A tyrosine on a helix near the end of the target chain is the landmark of this site, which also takes in neighbouring strands and loops. The target is a serine aminopeptidase S33 domain-containing protein, and the binder is a nanobody. All structures and binding effects here are inferred by computation, not observed.

Target sequence: MNKQRLKKLLIGDFTGKRMIRSFVVIYTLFAVYVYFRADSMIFLPQPSSYEDTKDIIKLKTRENQQISAVYLPNPTAKYTILYVHGNAEDLGHIRATLKKIRDVGFSVFAYDYRGYGTSQGTPTENAAYQDIDTAYNYLGFAE

Starting nanobody: EVQLVESGGGVVQPGGSLRLSCVASRITYKLKAVAWYRQTPGNQRDWLATIFTNDDTLYADSVKGRFTVSRDNAKNTVYLQMNSLRPEDTALYYCRDIPKGYWGQGTLVTVSS

Modelled complex:
């Protein structure tokens, strides 16, 4: 009687414990995988569609990375637009769009995130926040 | 209310030089990114040069090599040094604050013999 009861306790306990442990291990491995892969799932940098010319401005980030920018002044404009492009394009891809924005009455400033176009570095969520802050401060929009 | 104030305009002979200054009307308004423009009668304002917050500069091709924009942060002043002046540089010169878009009233530069 104690032997069968002990056996049921051990087998049932052992089976339930193994199932819970396996689920925790699988979930943990998946969570770790997603954590290290998150930036590569969000950011889709392409080969640069352009090369640096004299018209490409280099901004320096807090981490001493250079990011590339262009400035399209419009003499009649009251405002300058800071243009932020999508996660799969660069300054070369958006050039026609920037000219259209300028032509409707704005000066335009646009930049490539780290790892895009001719910008240095690797794109991460933190880097993207710092890169827009760099451009924002460069134009004097801060505070 | 903030306005920009240009100064240093005047009459100069061809080949001469002038230095224009740009300040804010309120001492507490710090100049950061500033652009220079000029306007001739009957025409739109032409962009000439921009100085950015980190002191990087950009010039229109028409003035590159002759004009230099600079800043003195201690005086909160932006300058336009104009060298090798030509009669076609005769215009009303404006500075403009990029963050808020404030203009000045302009300073007249006349290049004539």
């Amino acid at each position: 009687m104690n032997k069968q009861r002990l056996k049921k306790l051990l087998i049932g306990d052992f089976t339930g414990k193994r199932m819970i442990r396996s689920f925790v291990v699988i979930y943990t491995l998946f969570a770790v995988y997603v954590y290290f892969r998150a930036d590569s799932m969000i950011f889709l940098p392409q080969p640069s569609s352009y090369e640096d010319t004299k018209d490409i401005i280099k901004l320096k980030t807090r981490e001493n990375q250079q990011i590339s920018a262009v400035y399209l002044p419009n003499p009649t404009a009251k405002y300058t637009i800071l243009y932020v492009h999508g996660n799969a394009e660069d300054l070369g891809h958006i050039r026609a769009t920037l000219k259209k924005i300028r032509d409707v009455g704005f000066s335009v400033f646009a930049y490539d995130y780290r790892g895009y176009g001719t910008s240095q570095g690797t794109p991460t969520e933190n880097a993207a926040y710092q890169d827009i802050d760099t451009a924002y401060n460069y134009l004097g929009f801060a505070e | 209310e903030v306005q920009l104030v240009e100064s240093g305009g005047g009459v100069v002979q061809p080949g001469g030089s002038l230095r224009l200054s740009c300040v804010a009307s309120r001492i507490t308004y710090k100049l950061k990114a500033v652009a220079w423009y000029r306007q001739t009668p009957g025409n739109q304002r032409d962009w000439l040069a921009t100085i950015f917050t980190n002191d990087d500069t950009l010039y229109a091709d028409s003035v590159k090599g002759r004009f230099t924009v600079s800043r003195d942060n201690a005086k909160n002043t932006v300058y336009l040094q104009m060298n090798s002046l030509r009669p076609e540089d005769t215009a009303l010169y404006y500075c403009r604050d990029i963050p808020k878009g404030y203009w000045g009233q302009g300073t007249l530069v006349t290049v004539s013999s």

Numbering is sequential along each chain, not by an antibody scheme, and every mutation is in the binder. The landmark tyrosine, target Y138, faces CDR2. The starting nanobody is the first running best.

Problem: How does T53L+L58M affect the predicted thermodynamic favourability of binding?

Solution: It goes down. In CDR2, T53 hydrogen-bonds to the backbone of target N137, Y138 and G140, while framework L58 rests on target Y71. The variant cannot be placed reliably, so the lost threonine hydroxyl is only a possible cause.

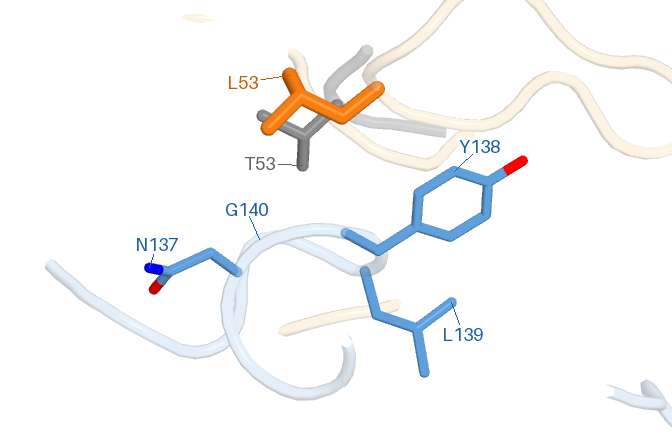
T53L beside target N137, Y138 and G140, with the old side chain gray, the new one orange and target residues blue. Throughout, dashed lines are the polar contacts of just the one model drawn; a bond that most other predictions lack is treated as absent in the text.

Problem: In what direction, if any, would A33L+T50F+P99M move predicted binding?

Solution: Downward. A33 in CDR1 touches target L139, T50 in CDR2 meets target Y71, and P99 in CDR3 lies against target G140 and F141. No dependable complex emerges, perhaps because the larger replacements crowd these spots.

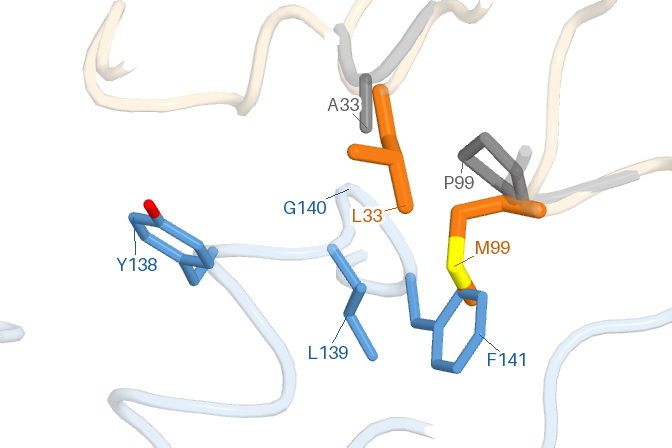
A33L+P99M overlaid on the earlier pose, near target L139, G140 and F141.

Problem: Is modelled binding worse or better with A33E+L58H+R96D?

Solution: Worse. R96 in CDR3 hydrogen-bonds to the backbone of target A77 and K78, and aspartate cannot donate such bonds. The other mutations put polar groups where hydrocarbon meets target L139 and Y71. Any of these could matter, as the new arrangement is uncertain.

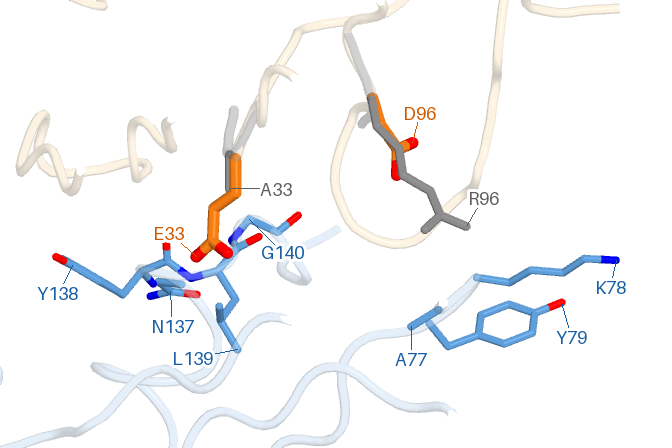
A33E+R96D overlaid on the earlier pose, near target A77, K78 and L139.

Problem: Any predicted binding penalty from F52T+T53Y?

Solution: Yes, a penalty. The ring of F52 in CDR2 spans target I57, Y71 and Y138. Threonine probably covers less of that surface, and tyrosine may not reproduce the hydrogen bonds of T53, but no trustworthy model shows the new contacts.

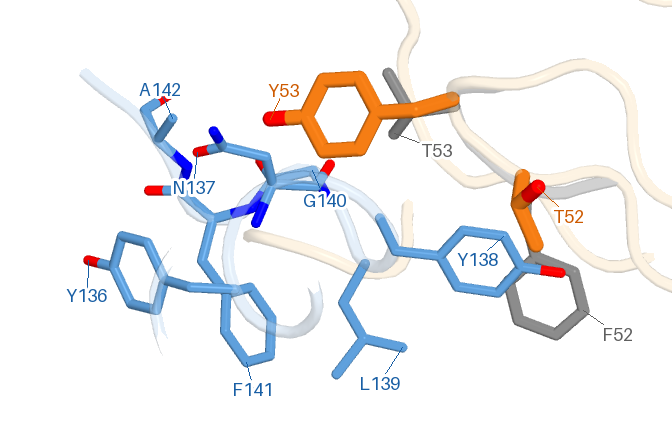
F52T+T53Y overlaid on the earlier pose, near target N137, Y138 and G140.

Problem: How is the computed favourability of binding affected by A33S+T53V+I98L?

Solution: It is about the same, so the mutations are not kept. S33 gains a hydrogen bond to the backbone of target L139. V53 loses the threonine's side-chain bonds but retains packing and a backbone-to-backbone bond with target Y138. In CDR3, L98 settles on target Y71, which I98 only grazes, and binder L58 reaches target I57. Gains and losses may cancel.

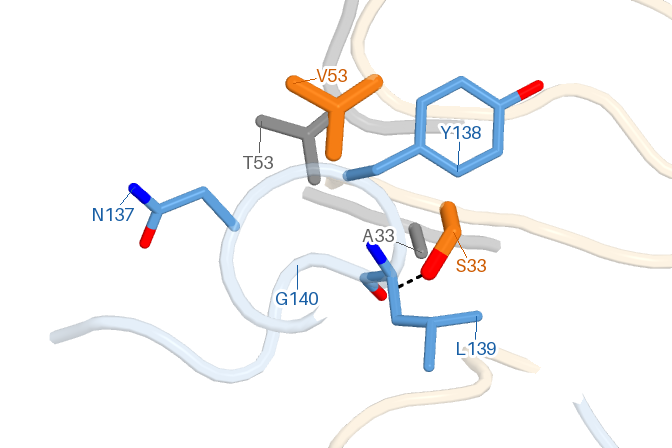
A33S+T53V beside target N137, Y138, L139 and G140.

Problem: Which way, if at all, would T50S+F52L shift modelled binding?

Solution: Downward. Both CDR2 side chains lean on target Y71, and both become smaller. Thinner packing there is a plausible cause, though the variant finds no convincing placement.

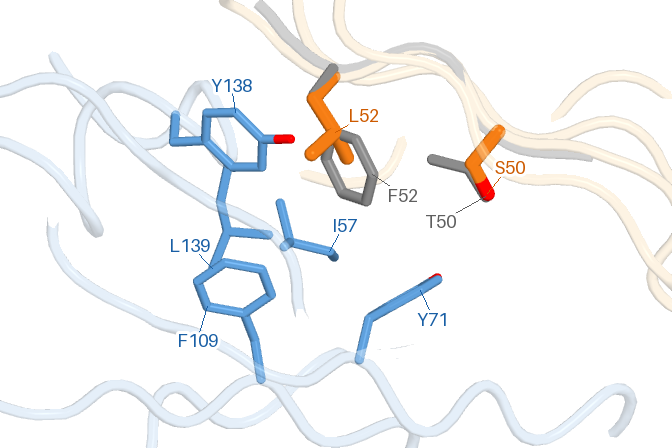
T50S+F52L overlaid on the earlier pose, near target I57, Y71 and Y138.

Problem: Is binding expected to be worse or better with A33Y+T50N+N54A?

Solution: Worse. A large ring replaces the methyl beside target L139, a polar amide replaces the threonine on target Y71, and CDR2 loses the asparagine touching target Y138. Crowding at position 33 is possible, but the geometry is unresolved.

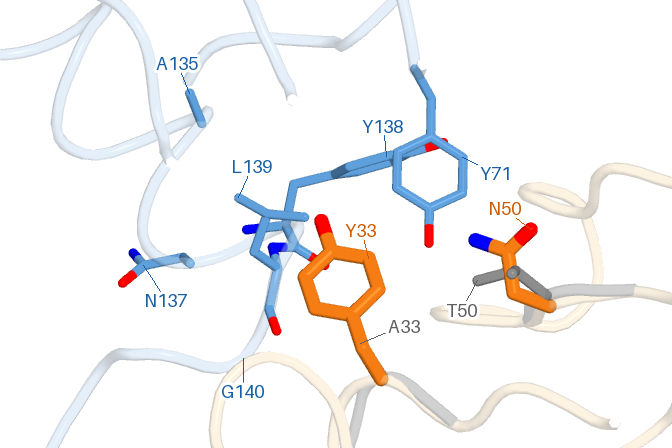
A33Y+T50N overlaid on the earlier pose, near target Y71 and L139.

Problem: Any computed cost to binding from K32R+F52I+N54I?

Solution: Yes, a cost. K32 in CDR1 lies on target G140 and hydrogen-bonds to the backbone of target A142, while F52 and N54 both touch target Y138. Arginine's broader tip or the branched isoleucines may fit poorly; the model is too uncertain to say.

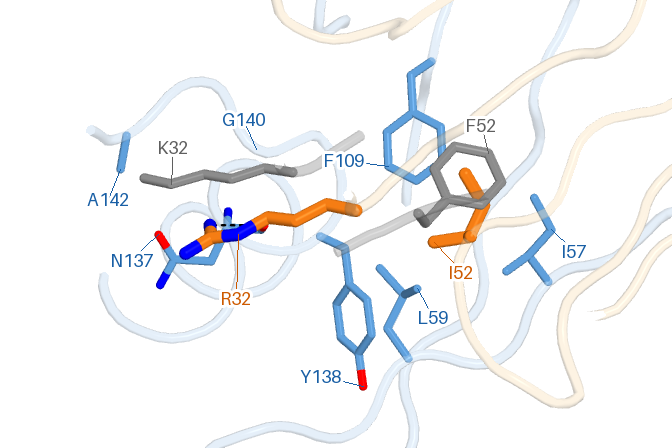
K32R+F52I beside target I57, Y138, G140 and A142.

Problem: What does A33D+L58I+R96S do to the predicted favourability of binding?

Solution: It goes down, and no clear binding mode remains. Aspartate brings a charge to the spot beside hydrophobic target L139, isoleucine reshapes a side chain touching target Y71, and serine is probably too short to reach target A77 and K78. These effects cannot be separated.

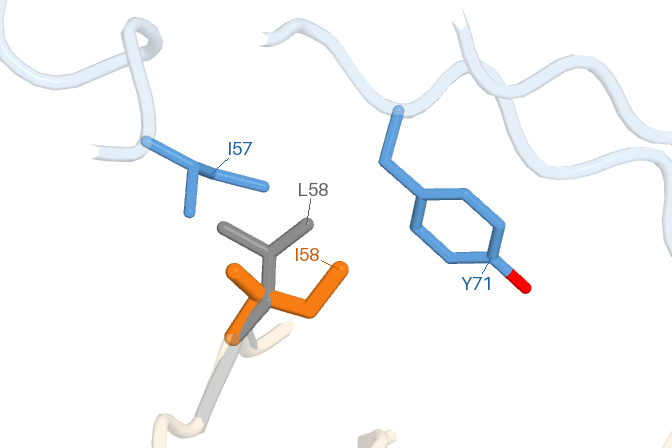
L58I overlaid on the earlier pose, near target I57 and Y71.

Problem: In what direction, if any, would K32L+P99I move computed binding?

Solution: Downward. K32 and P99 both meet the target's terminal loop at G140. Leucine's side chain cannot hydrogen-bond to target A142, and removing proline may loosen CDR3, although no reliable structure supports either explanation.

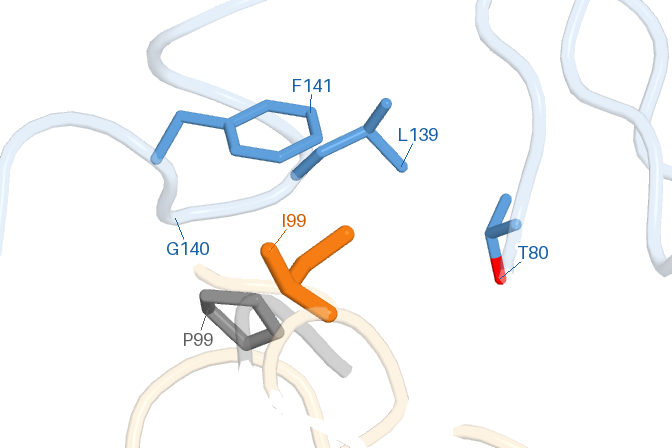
P99I beside target T80, G140 and F141.

Problem: Is predicted binding worse or better with K32F+N54W+I98L?

Solution: Worse, with the nanobody's placement in doubt. Bulky rings replace the lysine bonded to target A142 and the asparagine against target Y138. Since I98L also appears in the earlier neutral variant, the rings are the likelier cause.

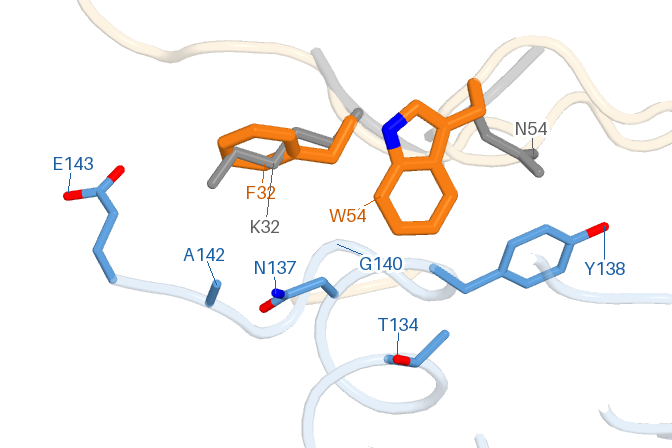
K32F+N54W overlaid on the earlier pose, near target Y138, G140 and A142.

Problem: Any modelled binding penalty from T53W+N54K+D56G?

Solution: None; it is a large bonus, and this variant becomes the running best. W53 gives up the threonine's side-chain hydrogen bonds but lies against target N137 and Y138, keeping the backbone bond to the latter. Binder K54 maintains contact with target Y138, whereas G56 leaves it and only brushes target I57. Binder L58 gains target D55 and I57. The broad indole may cover the helix end well, but the three CDR2 mutations share the credit.

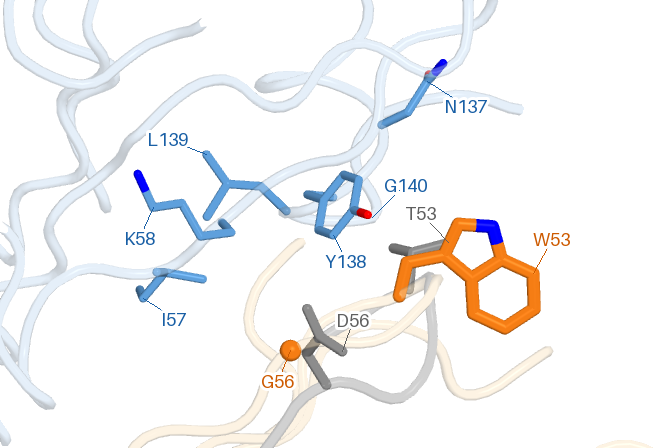
T53W+D56G beside target I57, N137 and Y138.

Problem: How does W53V+K54N+L58M affect the computed favourability of binding?

Solution: It goes down sharply. V53 holds target Y138 but loses N137, binder N54 makes no lasting contact, and M58 keeps target I57 and Y71 but loses target D55. Framework W47 gains target Y71, while binder K64 approaches target K54, a like charge. Reduced packing and repulsion may both contribute.

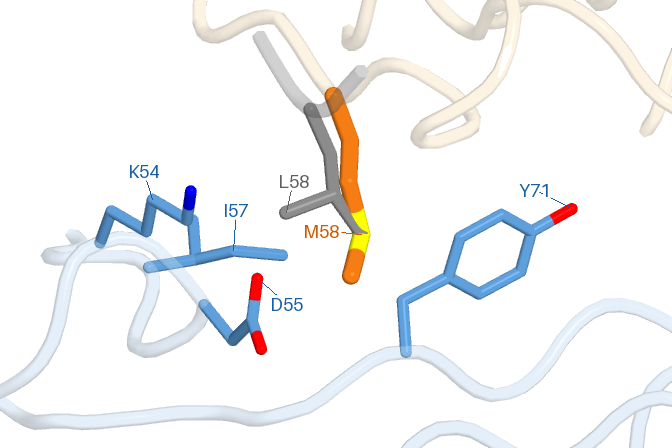
L58M beside target K54, D55, I57 and Y71.

Problem: Which way, if at all, would D55E+I98L+P99Q move predicted binding?

Solution: Steeply downward. In the running best, binder D55 in CDR2 hardly reaches target Y138, I98 rests on target Y71 and T80, and P99 meets target G140 and F141. The variant has no well-defined placement. Trading rigid proline for flexible, polar glutamine is one possible cause.

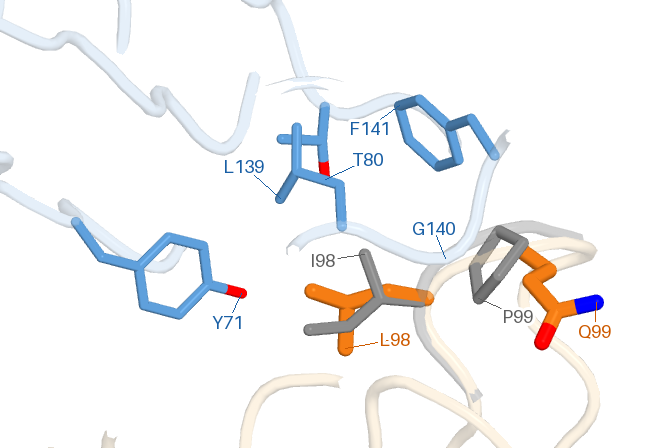
I98L+P99Q beside target Y71, T80, G140 and F141.

Problem: Is binding expected to be worse or better with F52L+R96L?

Solution: Better, and both mutations are kept. F52 touches target I57, Y71, F109, Y138 and L139, of which L52 retains F109 and Y138. L96 loses arginine's bond to target A77 and scarcely meets that loop. Meanwhile, framework Y37 gains a hydrogen bond to the backbone of target N74, and W47 gains target Y71. The local losses do not explain the improvement, though smaller side chains may let the framework settle closer. F52L fares worse earlier alongside T50S, so context appears to matter.

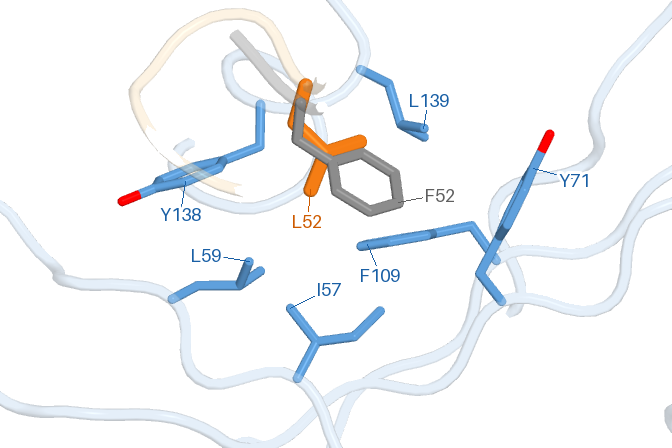
F52L beside target I57, Y71, F109 and Y138.

The best design overall carries F52L+T53W+N54K+D56G+R96L. It is predicted to bind far better than the start, with a confidently modelled interface.

Final nanobody: EVQLVESGGGVVQPGGSLRLSCVASRITYKLKAVAWYRQTPGNQRDWLATILWKDGTLYADSVKGRFTVSRDNAKNTVYLQMNSLRPEDTALYYCLDIPKGYWGQGTLVTVSS

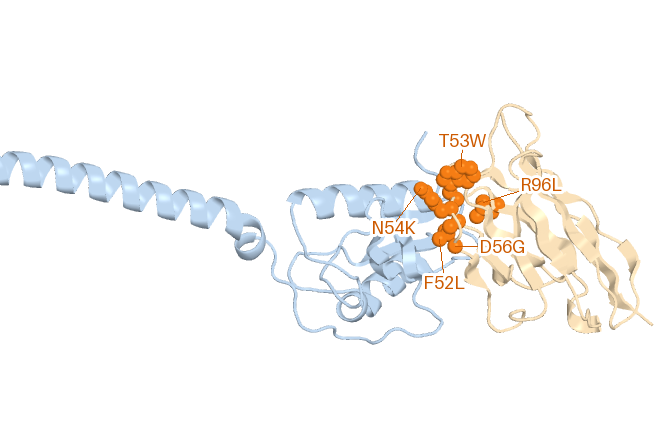
The whole final complex, with the target pale blue, the binder pale orange and side chains that differ from the start as orange spheres.

The predictions favor a binder whose CDR2 gathers around target Y138: hydrophobic leucine at 52, tryptophan at 53 with its backbone hydrogen bond, long-chained lysine at 54 and glycine at 56. These are supported as combinations, since none is tested alone. The framework extends the interface, with aromatic Y37 and W47 along target P73 to P75, and L58 on target I57 and Y71. Position 96 can do without arginine, at least as leucine paired with L52.

They also favor keeping K32 bonded to target A142, a small residue at 33 beside target L139, T50 on target Y71, and P99 against target G140 and F141. Bulk or charge at 33 and replacements of K32, T50, L58 or P99 are best avoided: they appear only in variants predicted to bind worse, though always alongside other mutations.